# Designing a nanobody against a DUF551 domain-containing protein

Our target, a DUF551 domain-containing protein from Peptoclostridium: MKTWEMIKAFSENPNLVFINKRLEEDEPSLRLKFMEGILVWTKDGKHPYDSEFTISKRVLNDEWIPEEE

Our starting nanobody, with both chains numbered sequentially: QVQLVESGGGLVQAGGSLRLSCAASGFTFSENLMRWYRQAPGKEREWVAAIGGRSDKTYYADSVKGRFTISRDNAKNTVYLQMNSLKPEDTAVYYCNVVLRPGGSSSREYWGQGTQVTVSA

The predicted pose of the binder on its target:
């Protein structure tokens, strides 16, 4: 789904976890989820990996895959 | 050139306190999340704490929660780890870490040389 669809999905269910399709090949464990009310990149689901999520021009054009259990 | 330099390690008795420092250079410190890891002899490196750049949110491993406090001083480009109520199992080399993602690229990890913390019974 596109970034705007991902944001809409988070507004309906903030417990969702997403994979960034562009980054998946280089960083296959990277996930986007809420932690402590902040949207963060994480590799272990327990703490932020690099930075808090921000909107960039590159991210606006990204595709996202919801993580299934 | 990214550089991370830890200091403040030493020998302390159980129940004691230490404050670790990590001086950072070569990147925009105030915008980037900083982390502390530790590695005990014969064990894998484990995450200890993190502090956000923009939000100043703090994150802790369950094993240190309530005893350790991470903080930062953006004017000094320095992150701290205040370690209280130290236990022998806290004995490890402590590393600070930053992961950079310039322009939304693939990440690049940077580590300091580490500082030894030894907690005697």
């Amino acid at each position: 789904m596109k970034t705007w669809e991902m944001i809409k999905a988070f507004s309906e269910n903030p417990n969702l976890v997403f994979i960034n399709k562009r980054l998946e090949e280089d960083e296959p464990s990277l996930r986007l989820k809420f932690m402590e009310g902040i949207l963060v990149w994480t590799k272990d689901g327990k703490h932020p990996y690099d930075s808090e999520f921000t909107i960039s021009k590159r991210v606006l054009n990204d595709e996202w895959i919801p993580e299934e259990e | 050139q990214v550089q991370l330099v830890e200091s403040g390690g030493g020998l302390v008795q159980a129940g004691g306190s230490l404050r670790l420092s990590c001086a950072a250079s070569g990147f925009t410190f105030s915008e980037n999340l900083m982390r502390w890891y530790r590695q005990a002899p014969g064990k894998e490196r484990e995450w200890v704490a993190a502090i956000g750049g923009r939000s100043d949110k703090t994150y802790y491993a369950d094993s240190v929660k309530g005893r350790f406090t991470i903080s930062r001083d953006n004017a000094k480009n320095t992150v701290y780890l205040q370690m209280n109520s130290l236990k022998p199992e806290d004995t490890a080399v402590y590393y600070c870490n930053v992961v950079l993602r310039p322009g939304g690229s693939s990440s690049r990890e940077y580590w300091g040389q580490g500082t030894q913390v030894t907690v005697s019974a």

Every structure and binding effect you will meet here is a computed estimate that no experiment has tested.

## Y59H and S107D

We begin with the starting nanobody as our baseline. Its Tyr59, in CDR2, rests against the target's Glu36 and Pro48, while Ser107, in CDR3, hydrogen-bonds to Glu27 and Tyr49. After these mutations, predicted binding is reduced. The design cannot be placed reliably, so we have no new contacts to read, although aspartate beside Glu27 could plausibly cause repulsion.

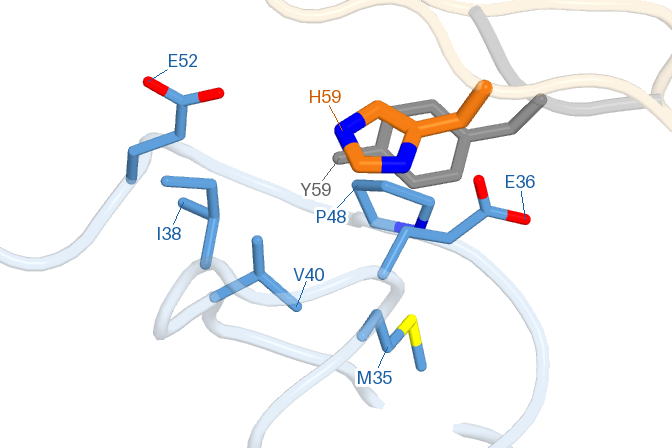
Y59H near the target's Glu36 and Pro48, with the old side chain gray, the new one orange and target residues blue. The close-ups each come from a single predicted structure, whose polar contacts are dashed; only those that persist from model to model count as bonds in the text.

## S55K and S107Q

The binder's Ser55, in CDR2, hydrogen-bonds to the target's Glu52, and Ser107 again starts beside Glu27 and Tyr49. This variant behaves as a badly compromised binder in the prediction. Its position is uncertain. Longer side chains may disrupt the serines' short-range bonds, but we cannot apportion blame.

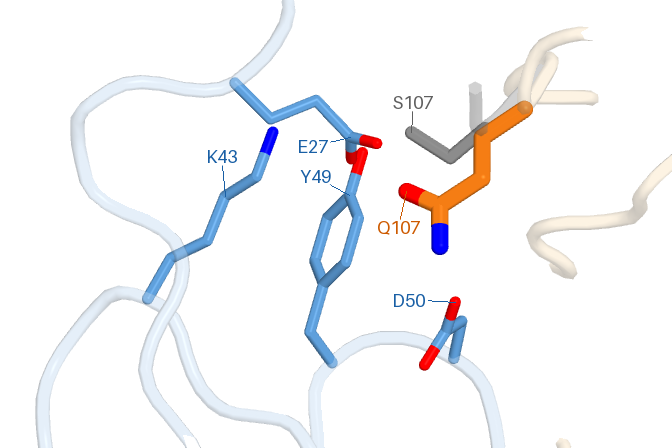
S107Q, overlaid on the earlier design's pose, near the target's Glu27 and Tyr49.

## R101G

Arg101, in the binder's CDR3, forms salt bridges with the target's Glu27 and Asp50. With R101G installed, we expect an inferior binder. No dependable complex emerges, but glycine has no charge to offer, so this acidic patch probably needs its positive partner.

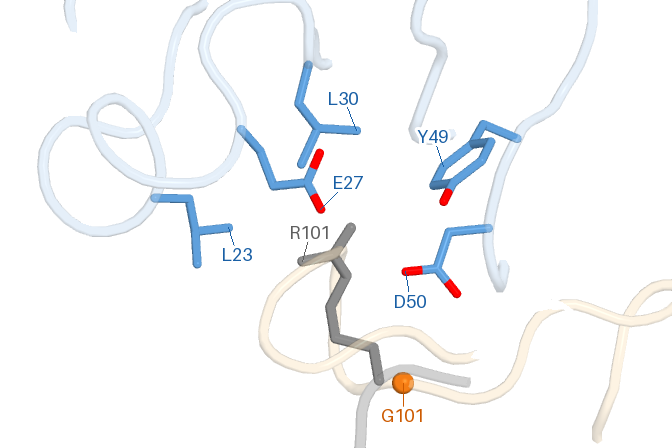
R101G near the target's Glu27 and Asp50.

## L33G

Now to CDR1, where the binder's Leu33 lies against the target's Pro48. Modeled binding after L33G is far worse than the baseline's. The arrangement is unresolved, though removing leucine presumably uncovers the proline ring and loosens the loop.

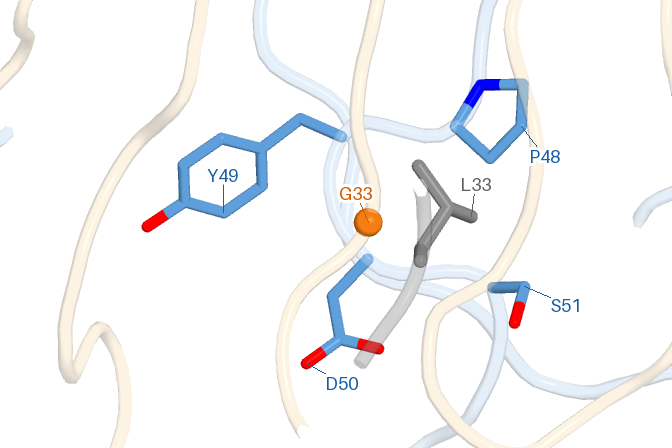
L33G near the target's Pro48 and Asp50.

## L33N and Y59K

The binder's Leu33 and Tyr59 both touch the target's Pro48. If we introduce asparagine and lysine, the prediction is much looser binding. Again there is no trustworthy structure. Both substitutions tried at 33 remove hydrophobic surface, a plausible common cause, although lysine may share responsibility here.

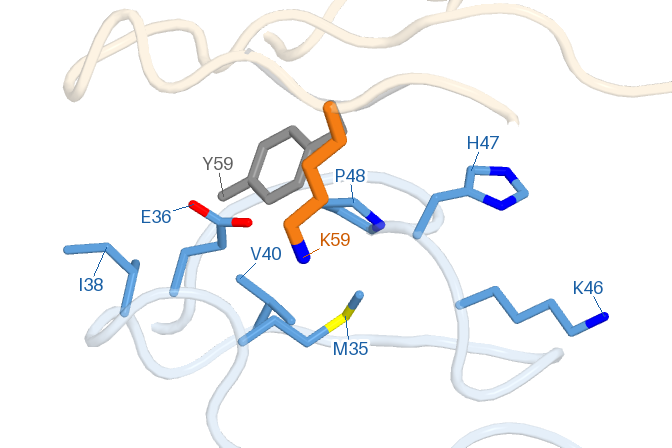
Y59K, overlaid on the earlier design's pose, near the target's Glu36 and Pro48.

## R35K and S106V

The binder's Arg35, in CDR1, hydrogen-bonds to the target's His47 and Tyr49 backbone, and also leans on Tyr49. Ser106, in CDR3, hydrogen-bonds to Asp26. This variant is predicted to engage the target more strongly than the baseline.

Lys35 keeps only the backbone bond, Val106 settles against Asp26 and Glu27, and the binder's Asn32 gains a hydrogen bond to Ser51. Shape may matter more here than hydrogen bonding, but this design cannot separate the mutations. We carry both into the new baseline.

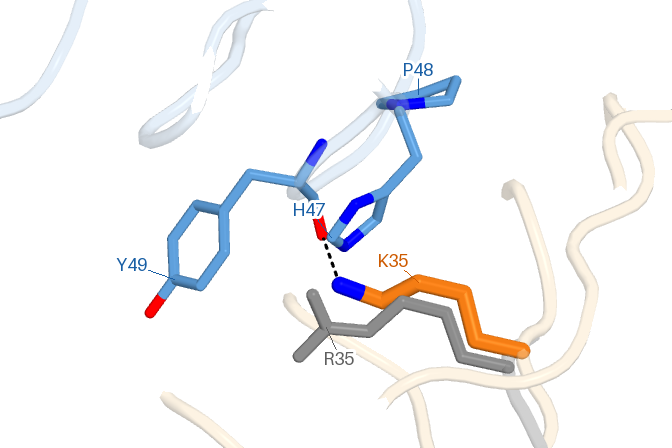
R35K near the target's His47, Pro48 and Tyr49.

## A50M and S107D

The binder's Ala50, in CDR2, only grazes the target's Pro48, while Ser107 bonds to Glu27 through backbone and side chain. After these mutations, computed binding is sharply reduced. Without a reliable structure, we can only suspect crowding by methionine or repulsion from aspartate.

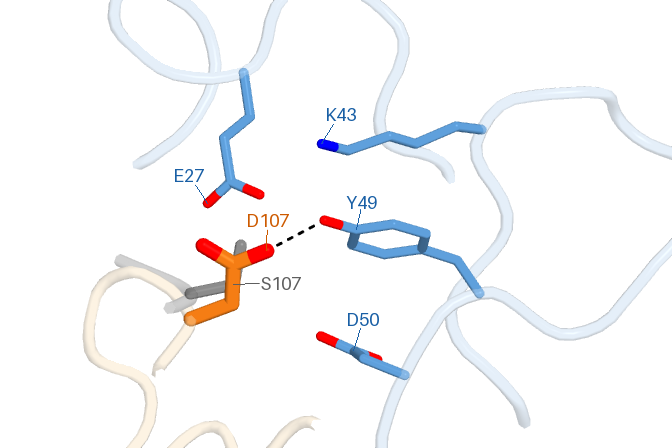
S107D near the target's Glu27, Tyr49 and Asp50.

## Y59D and S107P

In this baseline, the binder's Tyr59 covers the target's Met35, Glu36 and Pro48, and Ser107 holds Glu27. The variant is modeled as a severely compromised binder. Its placement is unclear, but either change could be responsible: aspartate brings negative charge toward Glu36, and proline lacks both the hydroxyl and the backbone NH of serine.

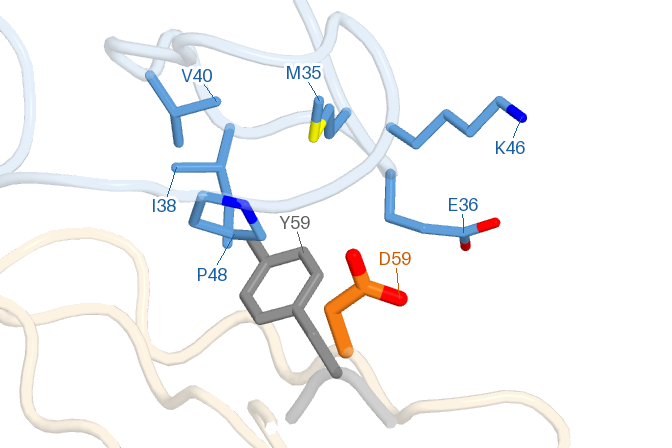
Y59D near the target's Met35, Glu36 and Pro48.

## S107T

Here we change only the binder's Ser107, the partner of the target's Glu27. With S107T installed, we expect a roughly equivalent binder. Threonine keeps a side-chain bond to Glu27 and touches Tyr49 and Asp50, perhaps offsetting the lost backbone bond. Elsewhere, the binder's Asn32, Arg101 and Gly103 release Ser51, Trp41 and Ser56, respectively. We keep serine.

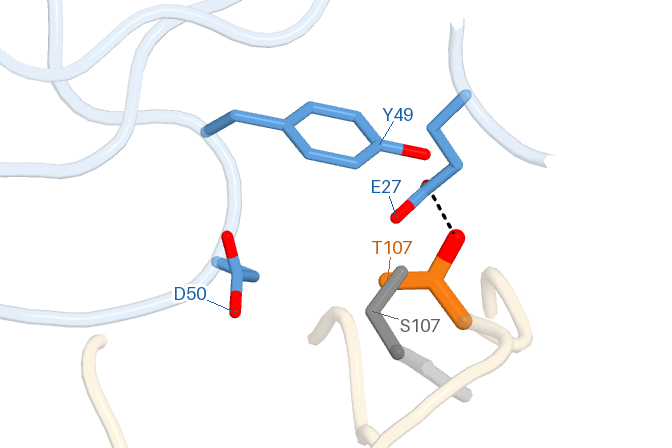
S107T near the target's Glu27, Tyr49 and Asp50.

## S105A

Ser105, in the binder's CDR3, just brushes the target's Arg22, Leu23, Glu27 and Arg58. Predicted binding after S105A is on par with the baseline's. Alanine remains peripheral, suggesting that the hydroxyl contributes little. Some CDR1 and CDR2 contacts disappear without evident cost, and the baseline stands.

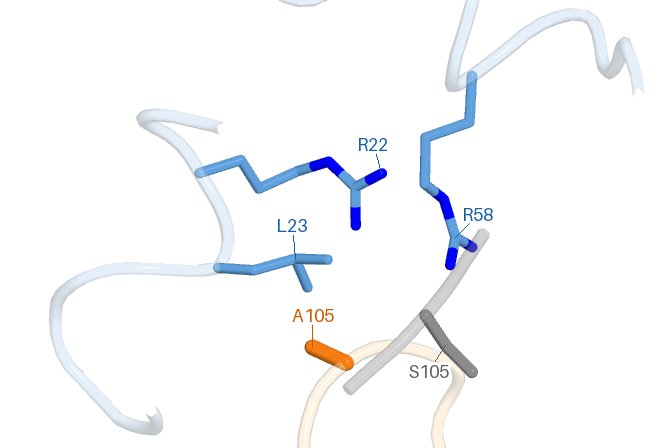
S105A near the target's Arg22, Leu23 and Arg58.

## G53L and G104F

The binder's Gly53, in CDR2, skims the target's Glu52, and Gly104, in CDR3, bonds through its backbone to Arg22. If we introduce both mutations, we see looser binding in the model.

Phe104 keeps that bond and reaches Ser56 and Val59, but Leu53 finds no lasting partner. The binder's Arg54 and Ser55 lose hydrogen bonds to Glu52, so a disturbed CDR2 may outweigh the added surface.

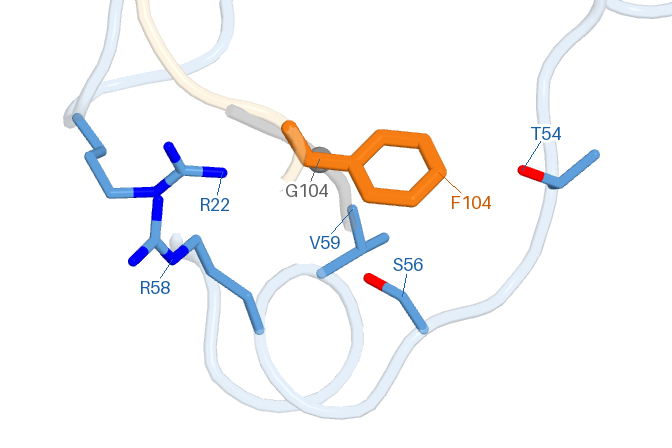
G104F near the target's Arg22, Ser56 and Val59.

## K35R

The binder's Lys35 hydrogen-bonds to the target's Tyr49 backbone, and we now restore arginine while keeping Val106. This variant is expected to engage less strongly than the baseline, so lysine has support of its own.

Arginine keeps the bond and adds contact with Tyr49, while the binder's Asn32 and Arg101 lose Ser51 and Trp41. Those same losses accompany S107T without penalty, so the contacts do not fully explain the result.

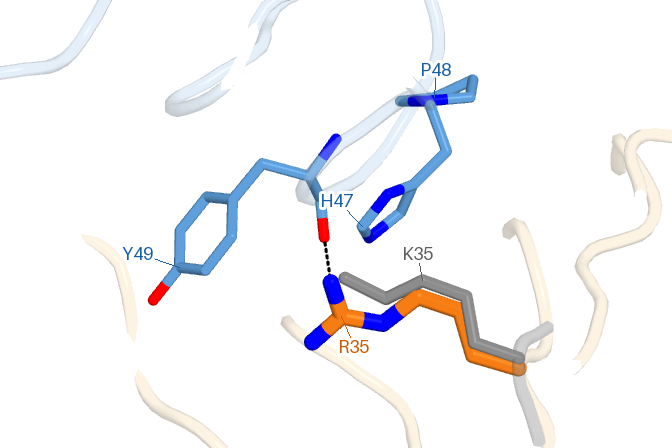
K35R near the target's His47, Pro48 and Tyr49.

## Y59R and V99A

The binder's Tyr59 spans the target's Met35, Glu36 and Pro48, while Val99, in CDR3, sits against Tyr49 and Asp50. After these mutations, predicted binding is reduced.

Arg59 makes a salt bridge with Glu36 and retains Pro48, but leaves Met35. Ala99 keeps its partners, while the binder's Glu109 and Asn32 lose bonds to Tyr49 and Ser51. The salt bridge may not repay the nonpolar surface surrendered at either position.

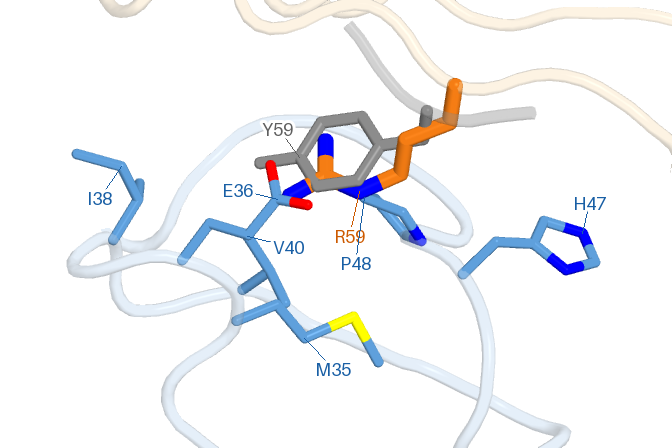
Y59R near the target's Met35, Glu36 and Pro48.

## K35R and R54G

Alongside Lys35, bonded to the target's Tyr49, we change the binder's Arg54, in CDR2, which touches Thr54 and bonds through its backbone to Glu52. The variant behaves as a compromised binder in the calculation.

Arg35 bonds to the Pro48 and Tyr49 backbones, while Gly54 drops out of the interface. Since K35R is unfavorable alone, we cannot tell what R54G costs.

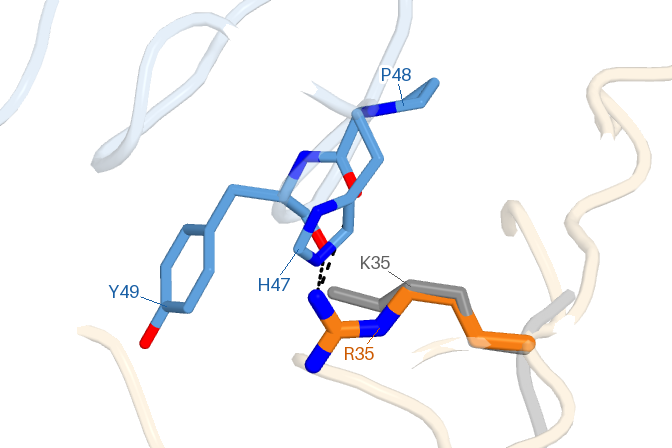
K35R, made together with R54G, near the target's His47, Pro48 and Tyr49.

## G52L and G103E

The binder's Gly52, in CDR2, hardly reaches the target's Glu52. Gly103, in CDR3, makes backbone bonds to Ser56 and Arg58. With leucine and glutamate installed, we expect a superior binder.

Leu52 nestles against Ile38, Val40, Pro48 and Glu52, as the binder's Ser55 and Lys57 withdraw from Ile38. Glu103 preserves the backbone bonds. In CDR1, Glu31 and Leu33 gain backbone bonds to Ser51, and Leu33 meets Asp50. Filling a hydrophobic patch is an attractive explanation, but neither mutation is tested alone. Both join the baseline.

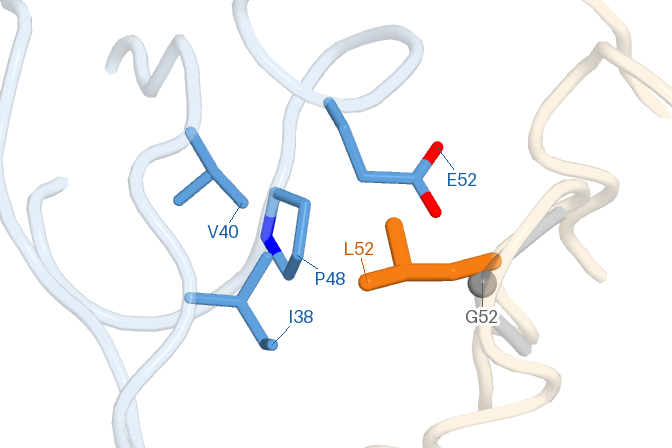
G52L near the target's Ile38, Val40, Pro48 and Glu52.

## Y59W

The binder's Tyr59 now hydrogen-bonds to the target's Met35 backbone and lies across Met35, Glu36 and Pro48. Predicted binding after Y59W is better than the baseline's. Tryptophan gives up the hydrogen bond but extends the contact to His47, so its broader ring probably covers this surface more fully. We keep it.

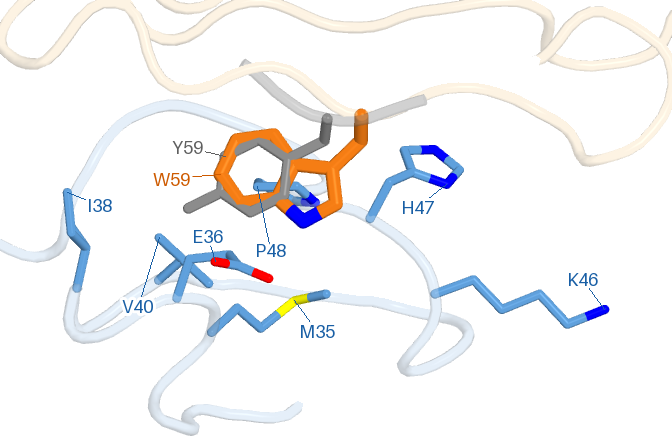
Y59W near the target's Met35, Glu36, His47 and Pro48.

## What the target wants from a binder

Our best design carries R35K, G52L, Y59W, G103E and S106V. Its interface is modeled with confidence, and its predicted binding is far better than at the start.

Its sequence: QVQLVESGGGLVQAGGSLRLSCAASGFTFSENLMKWYRQAPGKEREWVAAILGRSDKTWYADSVKGRFTISRDNAKNTVYLQMNSLKPEDTAVYYCNVVLRPEGSVSREYWGQGTQVTVSA

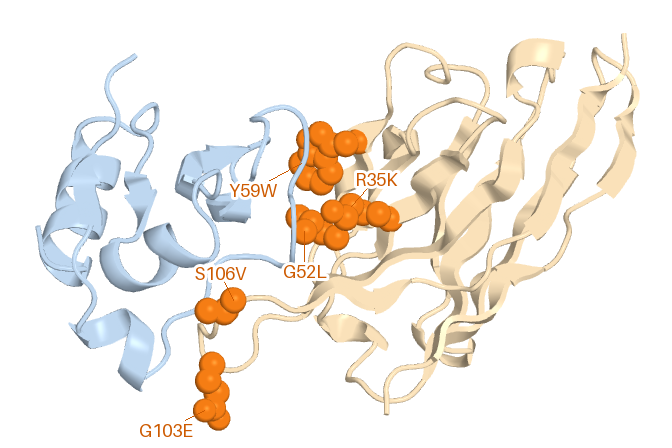
The final complex, with the target pale blue, the binder pale orange and side chains that differ from the start as orange spheres.

So what do the predictions favor? Around the target's Pro48 and Ile38, they favor hydrophobic bulk from the binder: leucine at 33, a broad aromatic ring at 59 and probably leucine at 52. Framework Trp47 adds contact with the target's His47.

At the target's Tyr49, they prefer lysine to arginine at binder position 35, with Val99 and Glu109 also in contact. Across the acidic Glu27 and Asp50, they favor Arg101, with a small hydroxyl-bearing residue, serine or threonine, at 107. Binder positions 103 and 104 supply backbone bonds to Ser56, Arg58 and Arg22. Glu103 and Val106 belong to favorable pairs, though their own contributions are unknown, and 105 tolerates alanine.

The predictions argue against stripping the side chain from binder position 33 or 101. More tentatively, since these changes always come in pairs, avoid trading the large ring at 59 for a charged or smaller polar residue, or putting aspartate, glutamine or proline at 107.